Binder mutations and their predicted effects against ribonuclease VapC

The target is ribonuclease VapC: MTRSPAVPGGTLVLDSEGLAKAVLRDRTVTGWLALARADDLRVITSAATLVEVVHPRINRPALEWTLSRLVVEPVTEPIARHAAALLADAGLHGHKNAIDAMLGATALAAHGPVTVLTSDPDDLTALCGGRVTVIKV

The starting design is an 87-residue minibinder: SNMTIEEEVELLIEIFTTYFKIVVNSYPDLTEEEKEELLKRFRRKFKKAYRELVKERGEMEQLKFIDKDADKLIKAAKEYLEEVKNQ

The site centres on a helical stretch of the target, where hydrophobic W32 and L35 lie among charged R27, R37 and D39. Binder helix 1 covers the hydrophobic part with I15, F16, T18 and Y19, and its E8 pairs with target R27. From binder helix 3, D67 and K78 form salt bridges with target R37 and D39, respectively.

None of these binders has been made or assayed; all structures and outcomes are computed. Each design is built on the parent sequence, the best so far, and its mutations carry forward only if it improves on that parent.

Per the model, M3V+I15W+D71N probably lowers affinity sharply. Binder I15, in helix 1, originally fits against target T28, G31 and W32, while binder M3 rests on target R27 and binder D71 grazes target A38. The mutant cannot be placed reliably. Tryptophan may be too bulky for the shallow spot over the glycine, though the other mutations could contribute.

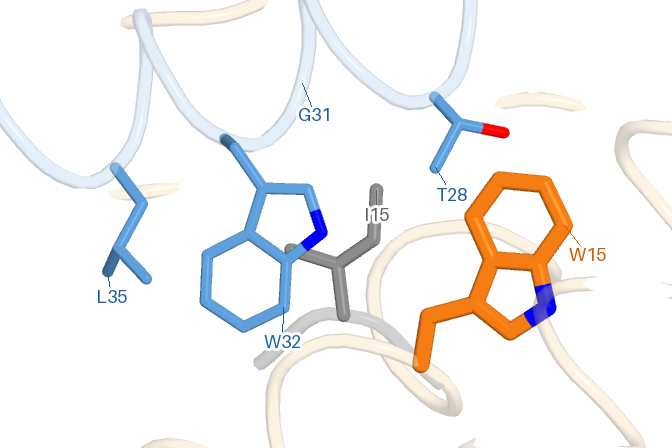
I15W beside target T28, G31, W32 and L35, with the old side chain gray, the new one orange and target residues blue. The close-ups each come from a single predicted structure, whose polar contacts are dashed; the text follows the consensus of the predictions, so the two can differ.

Computed scoring places I15N+D71Y far below the parent sequence, again without a dependable bound structure. Asparagine is close to isoleucine in size, so the problem here may be a polar amide on a hydrophobic surface. Binder position 71 changes in both designs, however, so position 15 is not isolated.

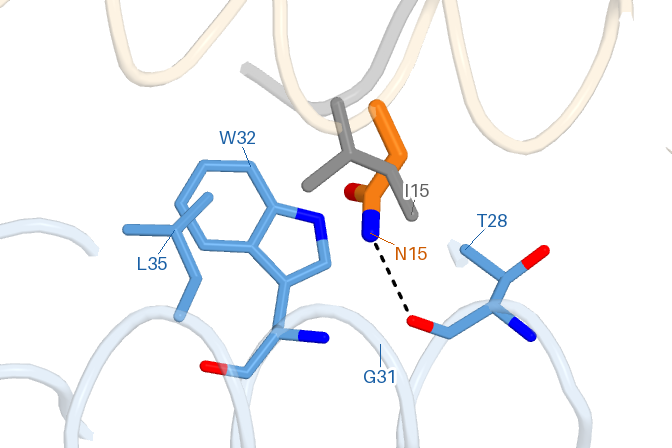
I15N with target T28, G31, W32 and L35.

The F65Y+I66Y+K85L variant is predicted to be a much stronger binder. All three mutations lie in helix 3. Y66 settles onto target T30 and G31, which isoleucine only brushes, L85 picks up target P5, and position 65 stays out of contact. Binder L63 also gains target T30, and binder D67 pairs with target R69. A broad ring plausibly suits the flat surface at a glycine, but the credit belongs to the set, which carries forward as the new parent sequence.

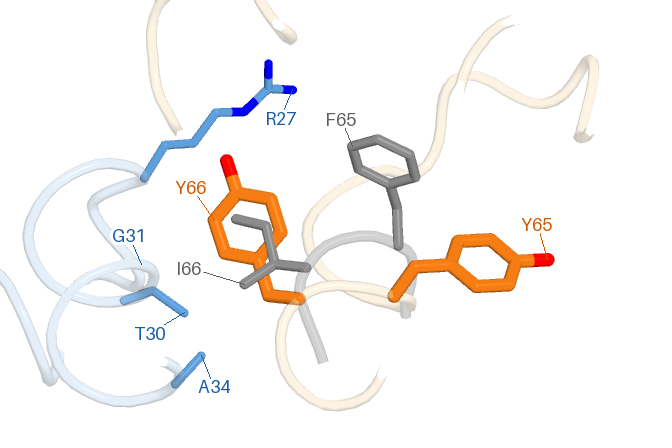
I66Y and F65Y with target R27, T30, G31 and A34.

With Q62D+D71Y, the binder is expected to associate far less readily. In this parent, D71 of helix 3 forms a salt bridge with target R37. Tyrosine trades it for packing on target A38, and binder D67 loses target R69. Position 62 makes no lasting contact either way, so the lost charge pairs are a likely cause.

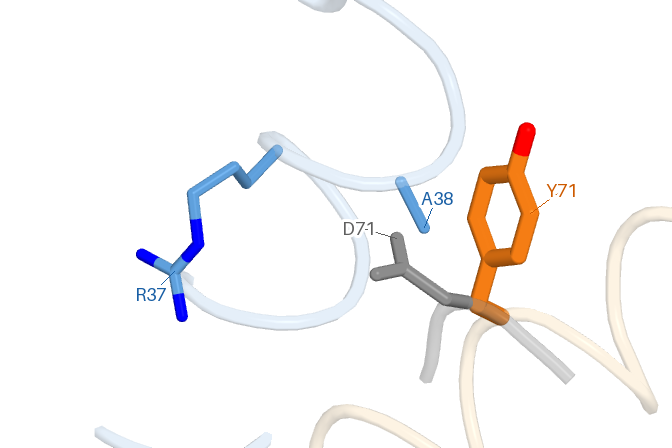
D71Y with target R37 and A38.

The modelled effect of L63I+E82N+L85F is to weaken binding greatly. Binder L63 lies against target R27 and T30, whereas isoleucine only skims R27. At the other end of helix 3, positions 82 and 85 both leave target P5, and F85 hardly reaches target R3. The helix appears to loosen at both ends.

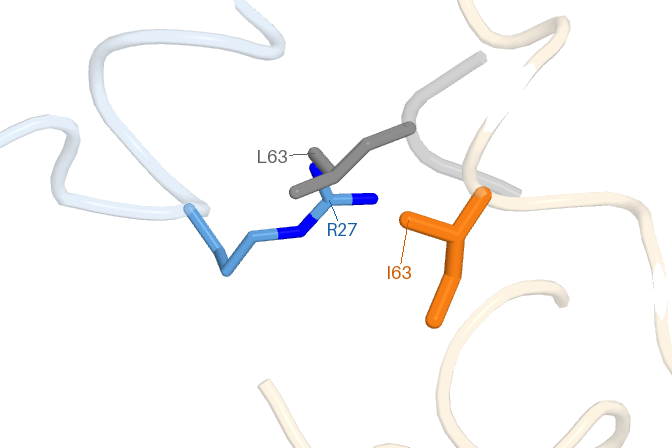
L63I with target R27, the old binder laid onto the new pose.

E8D+L11Q is predicted to be highly detrimental. In helix 1, D8 keeps the salt bridge to target R27, but Q11 exchanges leucine's packing on that arginine for a hydrogen bond to target T28. New contacts appear at target R3 and A6, while binder D67 loses target R69. The hydrogen bond may be poor compensation for nonpolar contact along the arginine side chain.

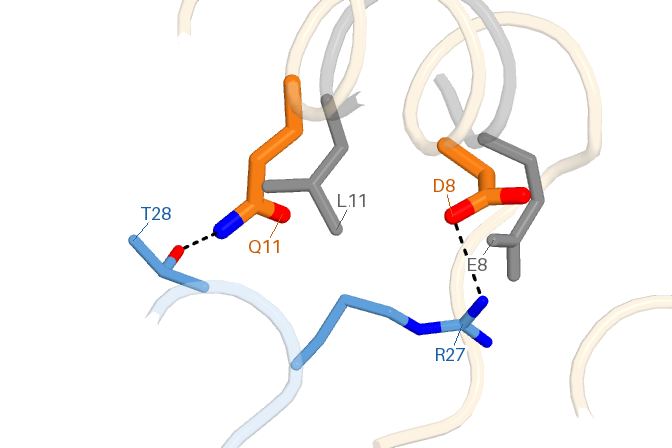
L11Q and E8D with target R27 and T28.

According to the model, M3Q+L12S+L85N probably causes a large drop in affinity. Binder position 3, in the opening loop, lets go of target R27, and position 12 loses its faint touch on target G31. Binder N85 lies on target R3 instead of P5, and binder L63 loses target T30. Each mutation makes a hydrophobic side chain polar, and the packing losses may add up.

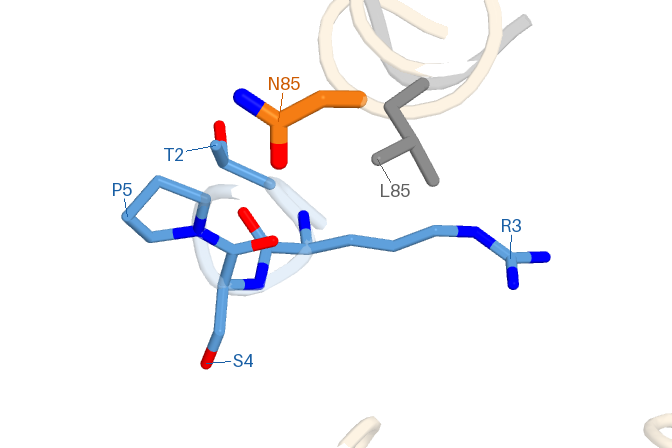
L85N with target T2, R3, S4 and P5.

V23L+D29N ranks far below the parent sequence in the calculation. Neither binder position, in helix 1 and the following loop, holds a target contact before or after, so the contacts do not explain the result.

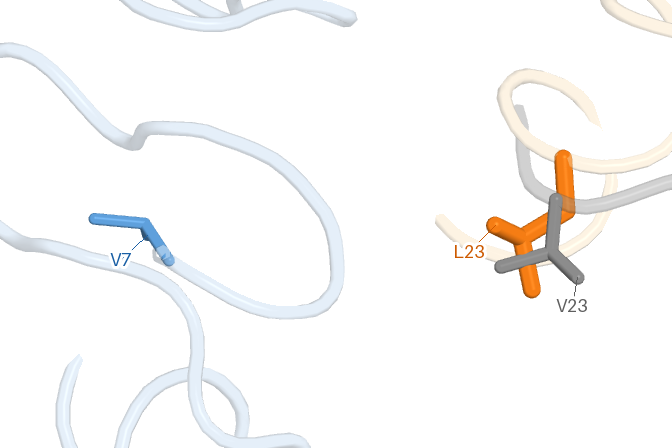
V23L with target V7.

The M3H+Y19A+L85R variant is predicted to be a far weaker binder. In the parent, Y19 of helix 1 spans target W32, L35, D39 and L41 and hydrogen-bonds to D39, while binder M3 and L85 rest on target R27 and P5, respectively. No trustworthy complex emerges for the mutant. Alanine probably leaves a gap at the hydrophobic centre, though the two outer mutations may share the blame.

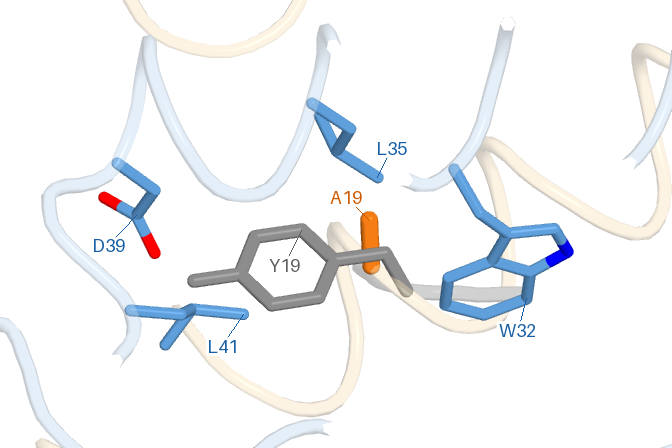
Y19A with target W32, L35, D39 and L41.

With E7Q+S26Y, the binder is expected to associate more readily than the parent sequence. At the end of helix 1, S26 only grazes target V7, whereas tyrosine reaches the target loop at G112 and P113. Aromatic rings sit well against glycine and proline, making this the likelier contributor, since position 7 stays off the target. The pose also shifts: binder Y27 gains target P8 and P113, and binder I15 gains target L35, while binder Y19 and L63 release target D39 and T30, respectively. Both mutations join the parent sequence.

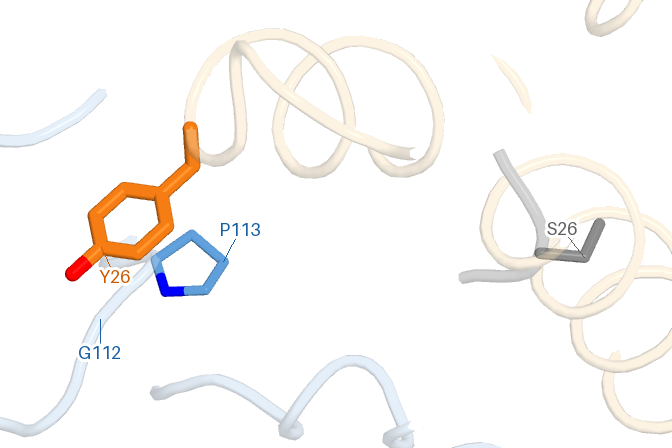
S26Y with target G112 and P113, the old binder laid onto the new pose.

What E8I+Y19R+E83S does to modelled binding is weaken it severely. Isoleucine at binder position 8 gives up the salt bridge to target R27. Binder R19 keeps target L35 and L41, pairs with D39 and hydrogen-bonds to the G9 backbone, but it leaves W32. The binder moves, and its Y26 and Y27 lose contacts with the target loops; position 83 remains away from the interface. The new polar bonds seem unable to replace the ring and the lost charge pair.

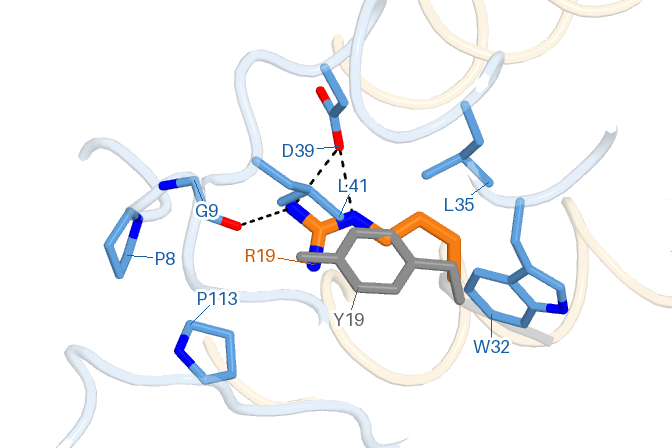
Y19R with target P8, G9, W32, L35, D39, L41 and P113.

S1N+Y27D+M60L is predicted to be roughly neutral. Aspartate at binder loop position 27 abandons target V7, P8 and P113, and binder R41 loses its hydrogen bond to the V7 backbone. Position 1 stays on target R27, position 60 stays clear, and binder L11 gains target T28. The contacts of binder Y27 therefore look dispensable. The parent sequence is unchanged.

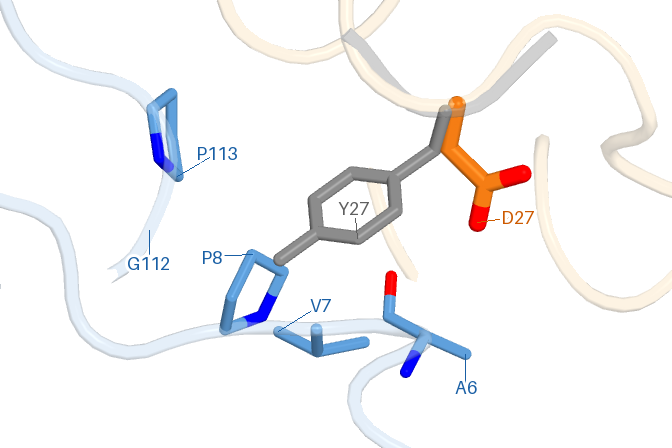
Y27D with target A6, V7, P8, G112 and P113.

Per the model, L11I+K45L+L53M probably lowers affinity a great deal. Binder K45, in helix 2, lies across target A38 and D39 and hydrogen-bonds to the A38 backbone; leucine does neither. Binder I11 still meets target R27, while position 53 loses its light touch there. As the pose shifts, binder Y19 regains target D39, but binder I15, Y26 and Y27 each lose a contact. Either the detachment at 45 or the altered branching at 11 could be responsible.

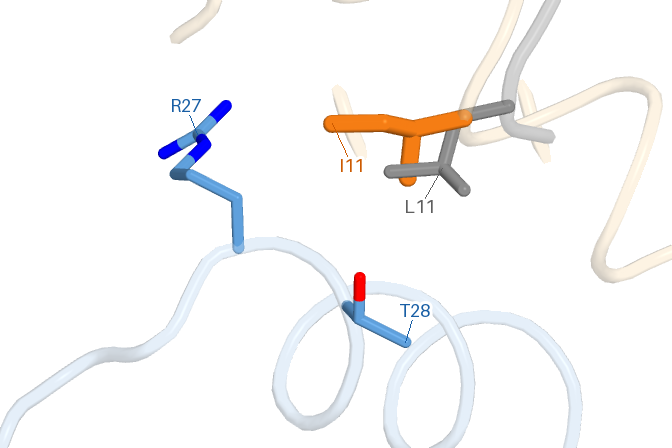
L11I with target R27 and T28.

The prediction places E8D+K45A about level with the parent sequence. Binder D8 retains the salt bridge to target R27, and A45 stays against target A38 and D39 without the hydrogen bond. Binder E56 also loses its pairing with target R27. Neither lost bond appears essential, and the tolerance of E8D points to L11Q as the likelier problem in the earlier E8D+L11Q design.

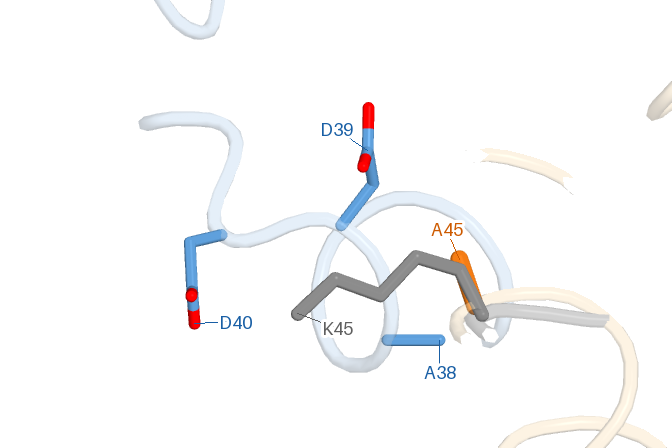
K45A with target A38, D39 and D40.

The Q7E+K45S+L85K variant is computed to be an essentially equivalent binder. Serine at 45 preserves lysine's contacts and adds a hydrogen bond to target D39. Binder positions 7 and 85 return to their starting residues, with no stable target contact before or after. This supports S26Y as the useful half of its pair and suggests that L85 matters little in the present pose.

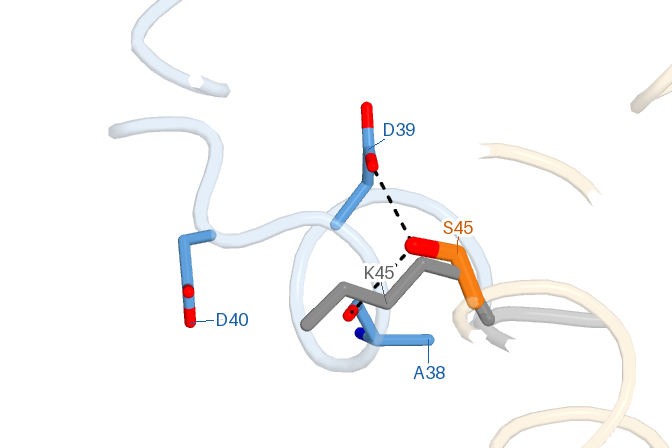
K45S with target A38, D39 and D40.

With L11Y+Y27M+E34N, the binder is expected to associate less readily. Binder Y11 remains on target R27, M27 exchanges tyrosine's loop contacts for a glancing one with target A6, and N34 in helix 2 settles on target P5. Binder Y26 and R41 gain some packing, but the R41 hydrogen bond and the E56 salt bridge go. Since those bonds and Y27 are lost harmlessly in other designs, the bulky ring at 11 is a reasonable suspect, though its contacts do not show why.

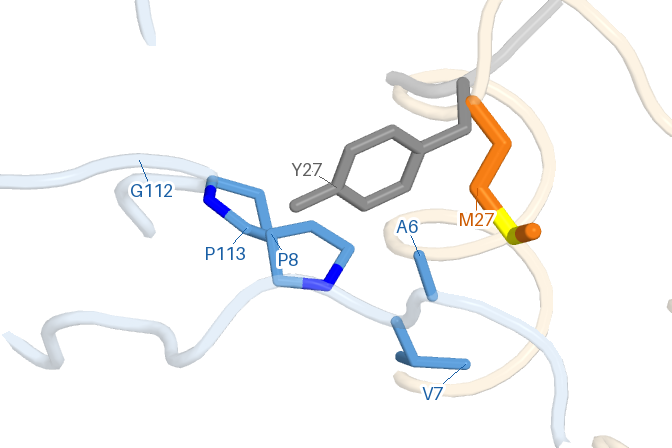
Y27M with target A6, V7, P8, G112 and P113.

E8D+F16Q greatly weakens binding in the model. Binder Q16, in helix 1, still touches target L35, but now offers it a polar amide. Binder I15 loses target T28, and both D8 and E56 lose their salt bridges to target R27. Because E8D is tolerated alongside K45A, removing the phenyl ring is the more probable cause.

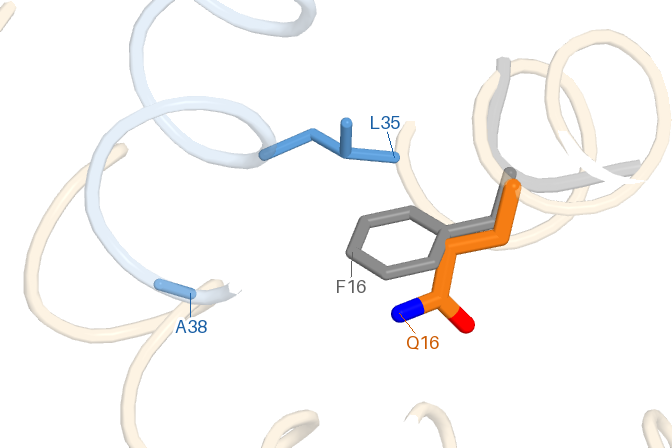
F16Q with target L35 and A38.

Applied to this binder, K45A+E59D is predicted to be about neutral. Alanine again keeps contact with target A38 and D39, and loop position 59 stays off the target. Binder R41 gains target P8, while binder Y27 comes away from target V7, P8 and P113, once more at little apparent cost.

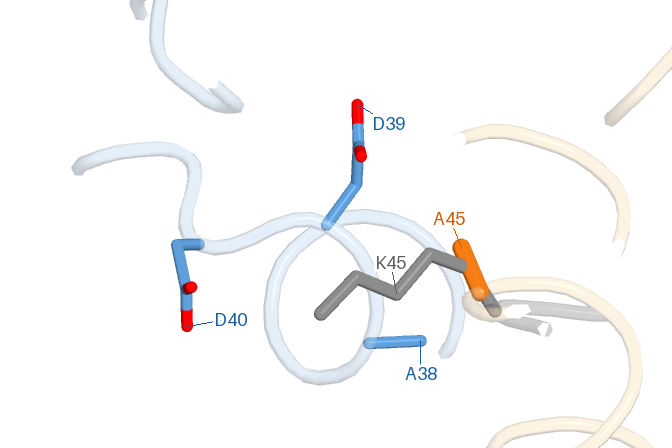
K45A with target A38, D39 and D40.

According to the model, F16Y+E52Q probably lowers affinity. Binder Y16 stays on target L35, but uncharged Q52 in helix 2 cannot keep the salt bridge to target R37. Binder Y27 loses target P8 and P113, and binder E56 loses target R27. The missing charge and a hydroxyl added beside a hydrophobic patch are both plausible causes.

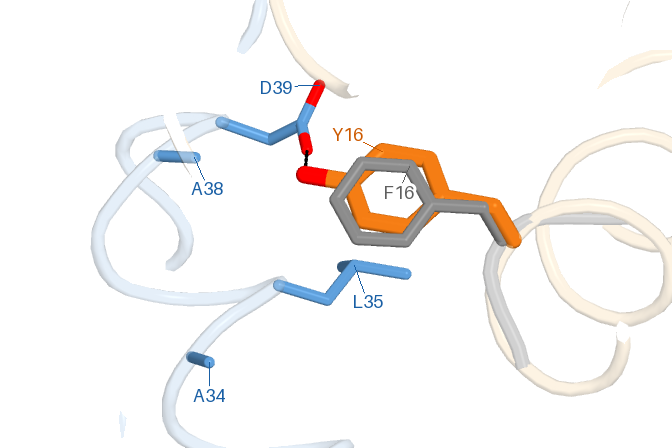
F16Y with target A34, L35, A38 and D39.

The best design overall carries E7Q+S26Y+F65Y+I66Y+K85L and is predicted to bind far better than the start, with a confidently modelled interface. Its sequence is: SNMTIEQEVELLIEIFTTYFKIVVNYYPDLTEEEKEELLKRFRRKFKKAYRELVKERGEMEQLKYYDKDADKLIKAAKEYLEEVLNQ

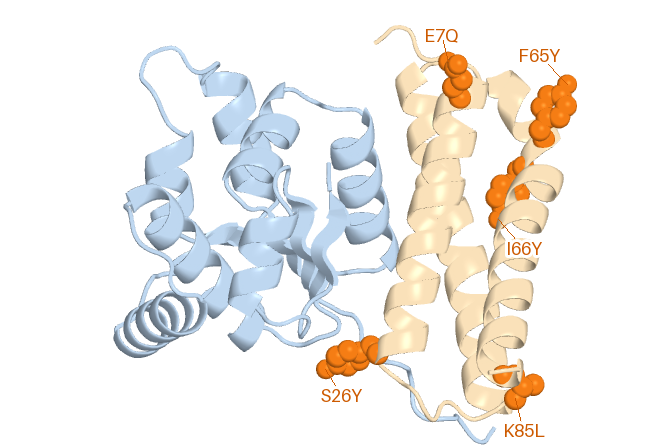
The whole final complex, with the target pale blue, the binder pale orange and the side chains that differ from the start as orange spheres.

The predictions favor a hydrophobic face on binder helix 1 laid over target W32 and L35: a medium aliphatic side chain at 15, phenylalanine at 16 and tyrosine at 19, supported by T18. Binder I22 extends this face to target T115 and T133, and an aromatic ring at 26 reaches target G112 and P113. Around target R27, they favor an acid at binder position 8, leucine at 11 and methionine at 3.

Binder helix 2 supplies complementary charges, with E52 facing target R37 and R41 facing target D39. Position 45 accepts lysine, alanine or serine, while the contacts of binder Y27 and E56 appear optional. The helix 3 mutations bring the largest predicted gain, yet that helix holds no steady contact in the final pose, so its role is uncertain.

The changes to avoid, on these predictions, are polar or oversized residues at 15, loss of the rings at 16 and 19, replacement of L11, and removal of the acids at 8 and 52. Each appears only alongside other mutations, so these cautions remain inferences.